A GIY-YIG nuclease family protein and an antibody Fv, one change at a time

What are we trying to bind? The target is a GIY-YIG nuclease family protein from Spongiibacteraceae, possibly one domain of a longer chain. The binder is an antibody Fv, with a heavy chain (HC) and a light chain (LC), each numbered sequentially from its first residue.

Target sequence: MTTDTRPWWVYVLLCRDGRTYTGMALNVEARYEAHLSGRGSLFTRINKPVCIVGARQFNTRTEAHREELALKKAGRYWVRRWCRTNPYTQLSSS

Starting design: VH: QVQLQQPGAELVKPGASVKLSCKASGYTFTDYAMHWVKQRPGRGLEWIGRIFPDDGDTKYNEKFKSKATLTVDKPSSTAYMQLSSLTSEDSAVYYCARRFRASPAAMGYWGQGTTVTVSS VL: QAVVTQESALTTSPGETVTLTCRSSTGSVAEWGYANWVQEKPDHLFTGLIGGTSNRFPGVPARFSGSLIGNKAALTITGAQTEDEAIYFCALFYDVIWVFGGGTKLTVL

A model of the two together, with the target as the first chain:
């Protein structure tokens, strides 16, 4: 349970209009639930998520934040490639 | 826990319409899309489309756009697919299915399927 | 619309390793095209095997594994058993739609 104190993730959501949303979280599935219920962000409240299409854990918050910023500035093609190399493959409960 | 209940069979005449049901239980119905899949013997599986129950947003396989209509009834947690202008090519088993939470690639929960037989 | 291609049939023997493949007409499976593998046994008995390209569903035997090989998704059965005789479908997810392959009939003799 111990990493650099806290295990930050960068994650990418696919939304219903085909655009993506990039965020950071300590628990990606809990954050996804917040987005589904409209408590995650204005973007995902208006354009509800379909699923998580990429996620990657980082050793430090600073590394995660840098990657999040890079993805937010990136074009659609780069984001899709990032998700392909960092797929979200968890099949946890329900 | 998650269950998708479908009737076992429907016998219908050519040219008619049929409305297939899928009753969901064990989860919050409005949180997940319901998918529909067609299976004909020896011809594999075909994805028909999906509907989000919360607002009725639909997406269809282009092949089925003029054949299938997806709807939901939120109070009963039931998804529906209407097939119109039935022909023998519509004789098939039709499944409803739901993804695992959050995962784009995991169609984890399947109904038992409804066998539609179109005969004169 | 994408076409997903699988081998139509493969024959193997008990104890052997067999690999089924799945490719897309539109390019790399690794884009949004996460692969899902589903097994069909007689009387339309469908069992999910692999989701997210490589993750086994709960209860699926360890002999089943999923991977990417180049631009294809692959299902490998290491030490095939007679009960593995079935039809195997892959499904690829593109943006918000699913595309199934035609299925591979695996015979175990």
């Amino acid at each position: 349970m111990t990493t650099d104190t806290r295990p930050w993730w960068v994650y990418v959501l696919l939304c219903r209009d085909g655009r993506t949303y990039t965020g950071m979280a300590l628990n990606v599935e809990a954050r996804y639930e917040a987005h589904l219920s409209g408590r995650g962000s204005l973007f995902t409240r208006i354009n509800k998520p379909v699923c998580i299409v990429g996620a990657r854990q980082f050793n430090t918050r600073t590394e995660a934040h840098r990657e999040e910023l890079a993805l937010k500035k990136a074009g659609r093609y780069w984001v899709r490639r990032w998700c392909r190399t960092n797929p979200y493959t968890q099949l946890s409960s329900s | 826990q998650v269950q998708l209940q479908q009737p076992g069979a429907e016998l219908v005449k050519p040219g008619a319409s049929v409305k297939l049901s899928c009753k969901a239980s064990g989860y919050t119905f409005t949180d997940y899309a319901m998918h529909w899949v067609k299976q004909r013997p020896g011809r594999g599986l075909e994805w028909i489309g999906r509907i989000f129950p919360d607002d009725g947003d639909t997406k269809y396989n282009e092949k089925f756009k003029s054949k299938a209509t997806l709807t939901v009834d939120k109070p009963s947690s039931t998804a529906y697919m209407q097939l119109s202008s039935l022909t023998s090519e519509d004789s098939a088993v039709y499944y409803c299915a739901r993804r695992f939470r959050a995962s784009p690639a995991a169609m984890g929960y399947w109904g038992q399927g409804t066998t539609v037989t179109v005969s004169s | 619309q994408a076409v997903v291609t699988q081998e139509s049939a493969l024959t193997t023997s008990p104890g052997e390793t067999v690999t089924l493949t799945c490719r897309s007409s539109t390019g790399s499976v690794a884009e949004w095209g996460y692969a899902n593998w589903v097994q069909e046994k007689p009387d339309h008995l469908f069992t999910g095997l692999i989701g997210g390209t490589s993750n086994r569903f709960p209860g699926v035997p360890a002999r089943f594994s999923g991977s990417l090989i180049g631009n294809k998704a692959a299902l490998t059965i290491t030490g095939a058993q007679t009960e593995d005789e079935a039809i195997y479908f892959c499904a690829l997810f593109y943006d918000v739609i699913w595309v199934f392959g035609g299925g591979t009939k695996l015979t175990v003799l």

Every structure and every binding outcome here is computed; none has been measured at the bench.

Where does the antibody sit? The site mixes three surfaces. One is basic: target R16 and K48, with R80 and R84 further along. One is greasy: target L14, C51, V53 and L91. The third is a run of exposed backbone, around target V50 to V53 and Y88 to S92. In the starting model, HC D54 and D55 form salt bridges with target R16, the third heavy-chain loop (CDR-H3) lies along the backbone, and LC F57 and F93 cover greasy patches. The starting design is the first current lead, and each mutant is compared with the current lead of its moment.

Problem: HC S103 is a small polar residue in CDR-H3. What happens if it becomes long, flexible and greasy, S103->M?

Solution: Predicted affinity stays about level, so the starting design remains the current lead. S103 has only slight contact with target C51, Q90 and L91, while M103 lies against L91. Elsewhere the model loses the salt bridge from LC E31 to target R80 and a hydrogen bond from LC N55 to the backbone of T89. The new greasy contact may simply offset those losses.

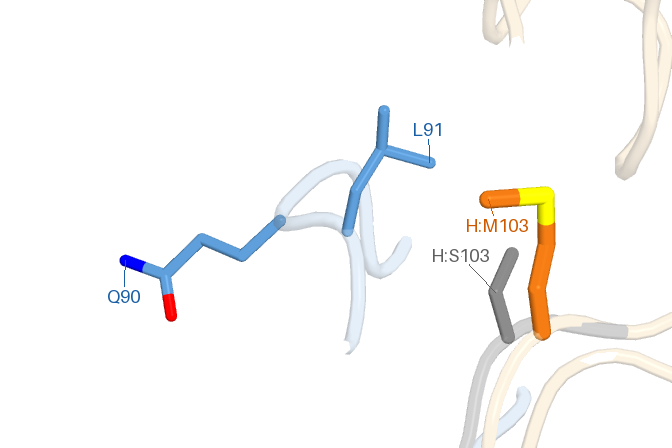
Close-up of HC S103->M with target Q90 and L91; the old side chain is gray, the new one orange and the target's residues blue. Here and below, any dashes link polar atoms that lie close in one sampled model; the discussion ignores those that don't recur across predictions.

Problem: HC F52 sits in CDR-H2, near the basic patch. Can another ring do its job, F52->H?

Solution: This mutant is a poorer predicted binder, and the current lead stands. F52 rests against target R16; H52 has no reliably modelled position. Histidine is smaller and can carry positive charge, which is probably unwelcome beside an arginine.

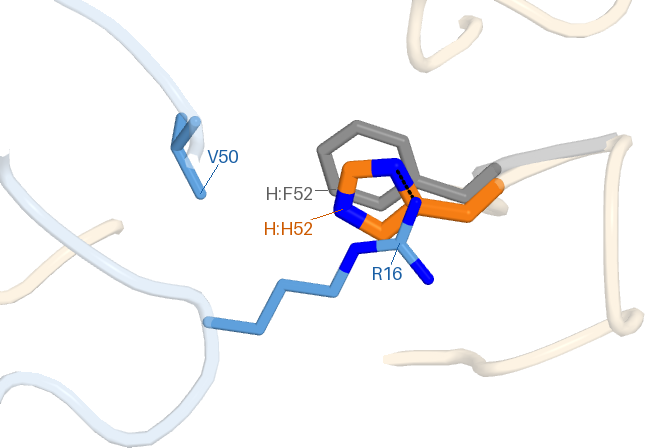
Close-up of HC F52->H with target R16 and V50.

Problem: LC G52, in CDR-L2, has no side chain at all. Does a long, positively charged one help, G52->K?

Solution: Predicted binding is weaker, and the change is not kept. G52 makes only marginal contact with target T89, and K52 cannot be placed with confidence. A likely reason is bulk: a long side chain enters where there was none.

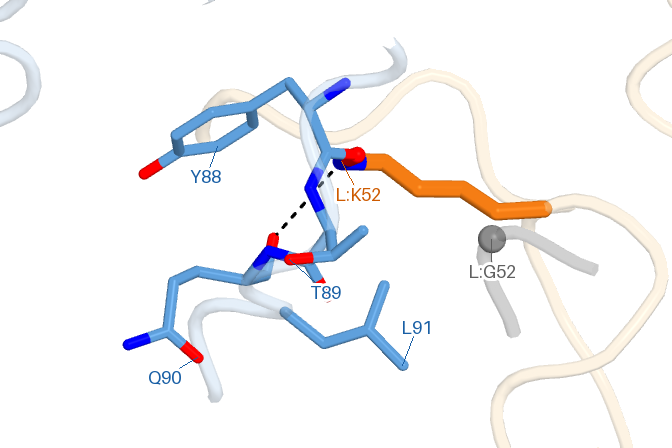
Close-up of LC G52->K with target Y88, T89, Q90 and L91.

Problem: Now two changes arrive together, F52->Y/P104->V, both in HC. The first adds a hydroxyl to the CDR-H2 ring; the second swaps a rigid proline in CDR-H3 for a branched, greasy valine. What does the pair do?

Solution: Predicted affinity rises by a large margin, and this mutant becomes the current lead. Y52 keeps the contact with target R16. Residue 104 shifts its contact from C51 to Y88. HC D55 adds a salt bridge to K48, D57 gains one to R16, and the backbone of A102 now hydrogen-bonds to Y32. The cost is the pairing of HC R101 with target E33 and a hydrogen bond from HC R98 to the backbone of S94. The extra acid-base pairs plausibly help, but this mutant alone cannot divide the credit between its two changes.

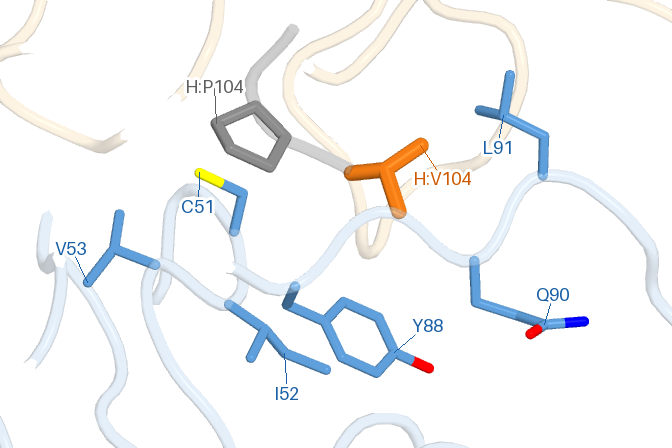
Close-up of HC P104->V with target C51, I52, V53, Y88, Q90 and L91.

Problem: Return to HC position 103 in this new lead. What if the side chain is removed altogether, S103->G?

Solution: This is a poorer predicted binder, so S103 stays. In the current lead, S103 hydrogen-bonds to target E29, touches Y32 and I52, and shares a backbone-to-backbone hydrogen bond with I52. G103 keeps only that last bond, and the neighbouring A102 loses its bond to Y32. The missing side-chain contacts are the probable reason.

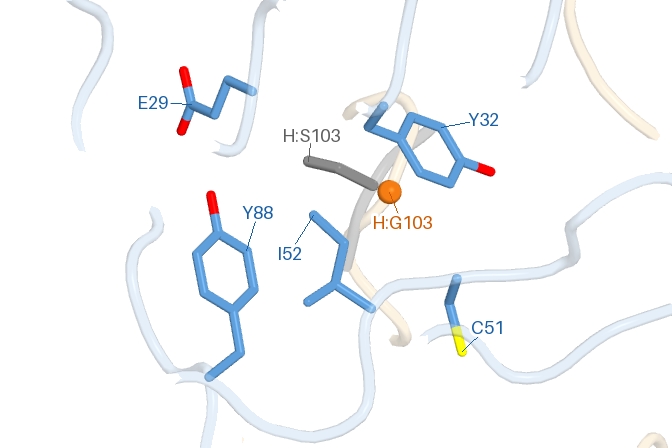
Close-up of HC S103->G with target E29, Y32, C51, I52 and Y88.

Problem: HC D57 in CDR-H2 is a short acid. Does a slightly longer one reach the basic patch any better, D57->E?

Solution: There is no real movement in predicted affinity, and the current lead is unchanged. Both D57 and E57 form a salt bridge with target R16. The charge is the same, which presumably matters more here than the extra length.

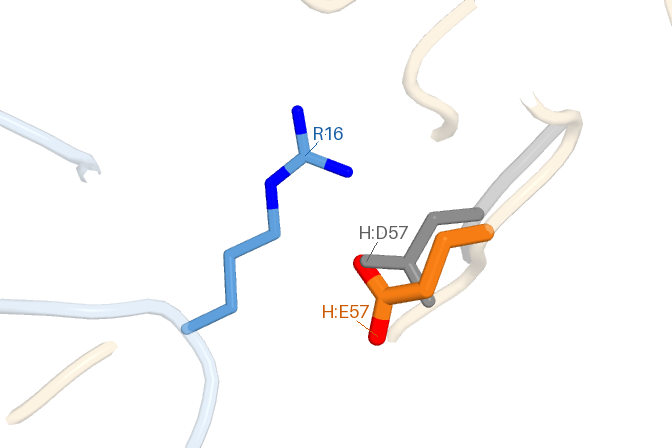
Close-up of HC D57->E with target R16.

Problem: LC F57, in CDR-L2, is a large greasy ring. What if it becomes an acid, F57->E?

Solution: Predicted binding is weaker, and F57 is retained. F57 covers target L91, whereas E57 finds no lasting contact. HC F100 also lets go of L91, and LC N55 loses its hydrogen bonds to T89. Small gains, HC R101 against Q90 and LC F93 against V50, do not make up for this. A charged group is probably a poor partner for a leucine.

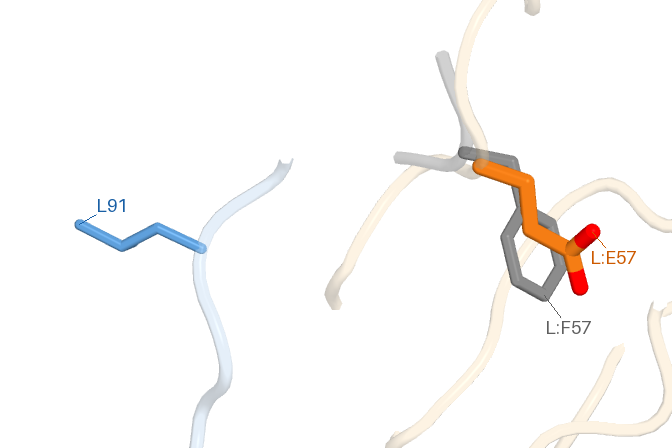
Close-up of LC F57->E with target L91.

Problem: LC G33 lies in CDR-L1, close to the target's R80. How does a lysine fare there, G33->K?

Solution: This mutant is a poorer predicted binder and is set aside. G33 has no lasting contact of its own, but K33 brings a positive charge near the positive R80. The model also loses the salt bridge from LC E31 to R80, the contact of LC W32 with L14, and a hydrogen bond from LC Y34 to the backbone of Y88. Repulsion between like charges is a reasonable explanation.

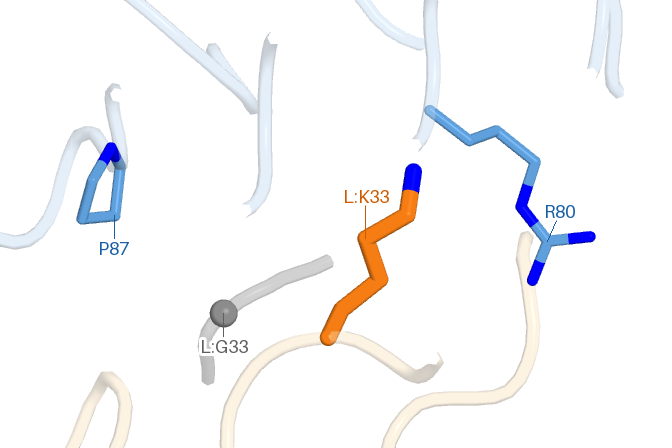
Close-up of LC G33->K with target R80 and P87.

Problem: One step along CDR-L1 is LC Y34. Can an arginine replace this aromatic residue, Y34->R?

Solution: Predicted affinity rises, and this mutant takes over as the current lead. Y34 hydrogen-bonds to the backbone of target V53 and Y88 and touches V53 and T89. R34 keeps the bond to V53, makes another to the backbone of C83, and rests on P87. The salt bridge from LC E31 to R80 disappears. Arginine can form several hydrogen bonds, which may suit this exposed backbone, though the count of bonds is no higher than before and the contacts do not fully explain the gain.

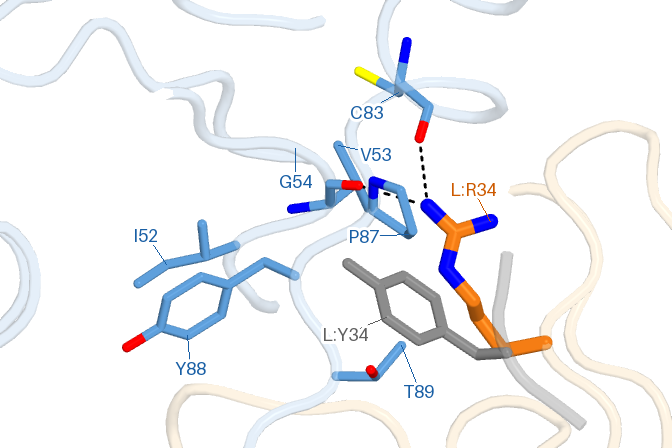
Close-up of LC Y34->R with target I52, V53, G54, C83, P87, Y88 and T89.

Problem: HC A105 is near the end of CDR-H3. Does a stiffer, bulkier residue improve it, A105->P?

Solution: The two are about equal in predicted affinity, so A105 is kept. A105 has only a slight contact with target C51, and P105 covers it more fully. Meanwhile HC R101 loses a hydrogen bond to the backbone of S92. One modest gain and one modest loss may cancel.

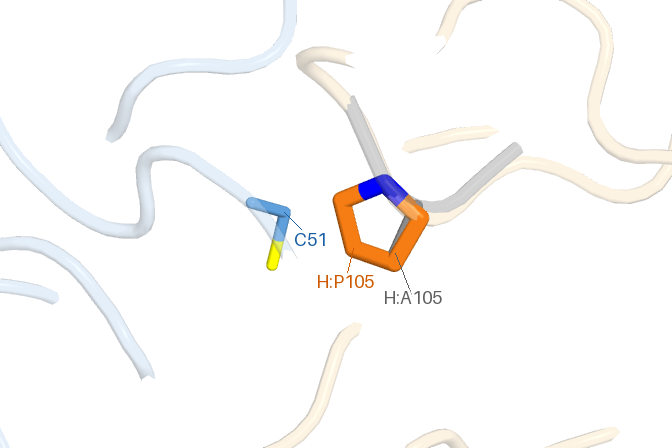
Close-up of HC A105->P with target C51.

Problem: S103->M in HC was tried on the starting design. The surroundings have changed since then, so what does the same change do now?

Solution: Again, predicted binding hardly shifts, and the current lead holds. S103 hydrogen-bonds to target E29; M103 gives that up but touches E29, Y32, I52 and Y88, and keeps the backbone bond to I52. HC A102 loses its bond to Y32, and HC R101 its bond to the backbone of S92. Greater greasy contact seems to trade evenly against lost polar contact.

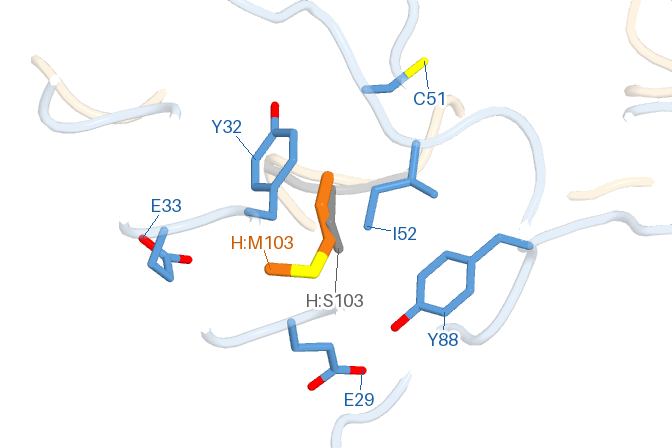
Close-up of HC S103->M with target E29, Y32, E33, C51, I52 and Y88.

Problem: HC R99 is a charged residue at the base of CDR-H3. What if it becomes a greasy ring, R99->F?

Solution: This mutant is a better predicted binder and becomes the current lead. That is surprising on contacts alone: R99 hydrogen-bonds to the backbone of target V50 and rests on it, while F99 only grazes V50. HC V104 does gain contact with L91, and LC V96 loses contact with R16. Perhaps removing a positive charge from a site rich in arginine helps, but the listed contacts do not settle it.

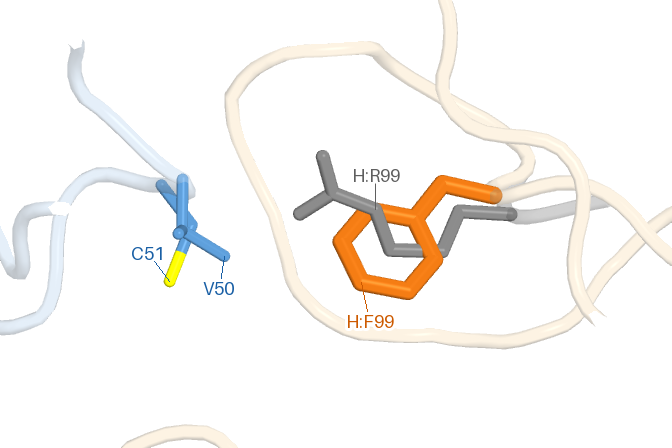
Close-up of HC R99->F with target V50 and C51.

Problem: HC Y52 arrived together with another change. What does its hydroxyl contribute now, Y52->F?

Solution: Very little, it seems: predicted affinity is about the same, and Y52 stays. Y52 rests on target R16; F52 rests on R16 and V50. HC D57 still touches R16 but loses its salt bridge. The aromatic ring, common to both, probably does most of the work at this position.

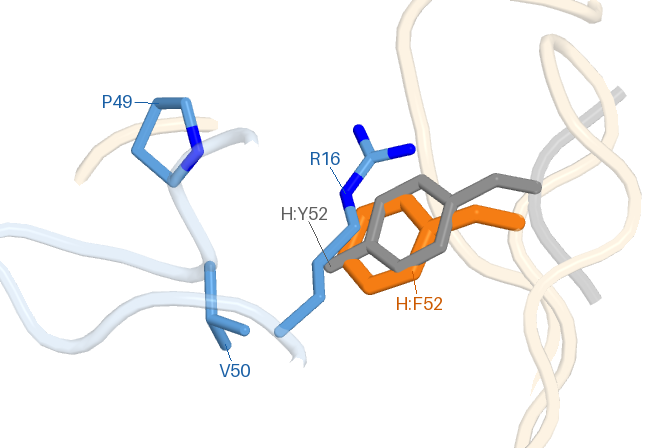
Close-up of HC Y52->F with target R16, P49 and V50.

Problem: HC V104 sits in the greasy part of the CDR-H3 contact. Would a larger greasy residue fill it better, V104->F?

Solution: No, predicted affinity falls, and V104 remains. V104 touches target Y88, T89 and L91; F104 touches only Y88 and L91. LC N55 loses its hydrogen bond to T89, although LC R34 gains one to the backbone of C83. The ring may be too bulky for this spot.

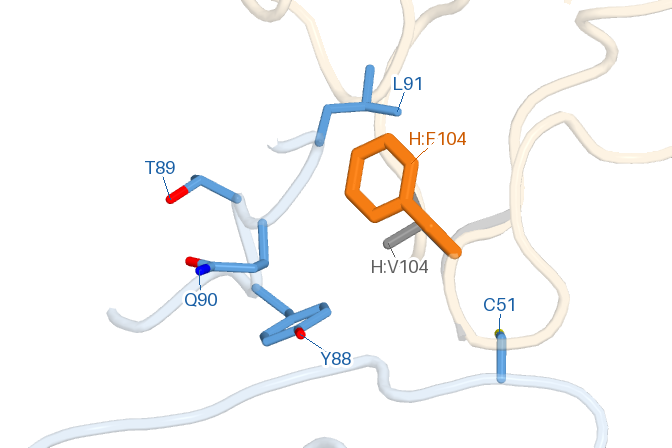
Close-up of HC V104->F with target C51, Y88, T89, Q90 and L91.

Problem: Finally, combine two changes already seen singly: HC Y52->F/LC G52->K. Do they behave differently together?

Solution: This pair is a much poorer predicted binder, and the current lead survives. F52 again rests on target R16 and V50. K52 now hydrogen-bonds to the backbone of I52, where G52 made only slight contact with T89. Yet HC D57 loses its salt bridge to R16, HC F100 its contact with L91, and HC R101 its bond to the backbone of Q90. Since Y52->F alone changes little, the lysine is the likelier culprit, though the two may also interact.

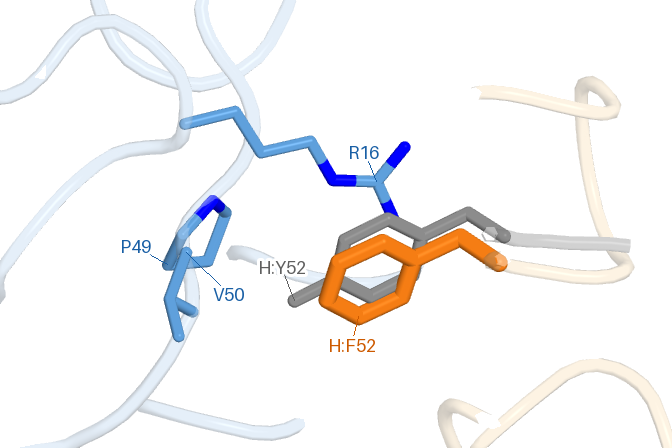
Close-up of HC Y52->F, from the mutant that also carries LC G52->K, with target R16, P49 and V50.

Which design leads at the end? It is the R99->F mutant, which carries HC F52->Y, R99->F and P104->V with LC Y34->R. It is a far better predicted binder than the starting design.

Final design: VH: QVQLQQPGAELVKPGASVKLSCKASGYTFTDYAMHWVKQRPGRGLEWIGRIYPDDGDTKYNEKFKSKATLTVDKPSSTAYMQLSSLTSEDSAVYYCARFFRASVAAMGYWGQGTTVTVSS VL: QAVVTQESALTTSPGETVTLTCRSSTGSVAEWGRANWVQEKPDHLFTGLIGGTSNRFPGVPARFSGSLIGNKAALTITGAQTEDEAIYFCALFYDVIWVFGGGTKLTVL

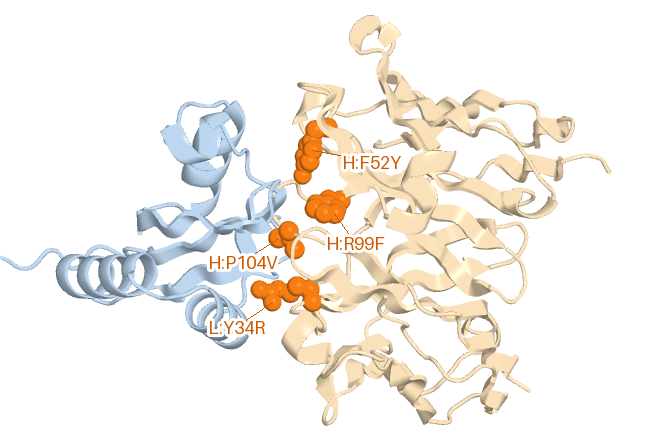
The whole final complex, with the target pale blue, the binder pale orange and the side chains that differ from the start shown as orange spheres.

So what does this target want from a binder? Facing the basic patch of R16 and K48, the predictions favor acids at HC 54, 55 and 57, although only 57 was varied, and there D and E do equally well. HC 52 wants an aromatic ring, F or Y, and not H. Along the target's backbone, HC 103 needs a side chain: S and M serve alike, G does not. Next to it, HC 104 favors a compact greasy V over a bulky F; its advantage over P was seen only alongside F52->Y. HC 105 accepts A or P. HC 99 favors F over R, for reasons that remain unclear.

On the light chain, position 57 should keep its greasy ring over L91, and position 34 favors R over Y. What should be avoided? The predictions speak against an acid at LC 57 and against lysine at LC 33 or LC 52. Positive charge is not barred everywhere on this chain, as R34 shows; its exact place matters.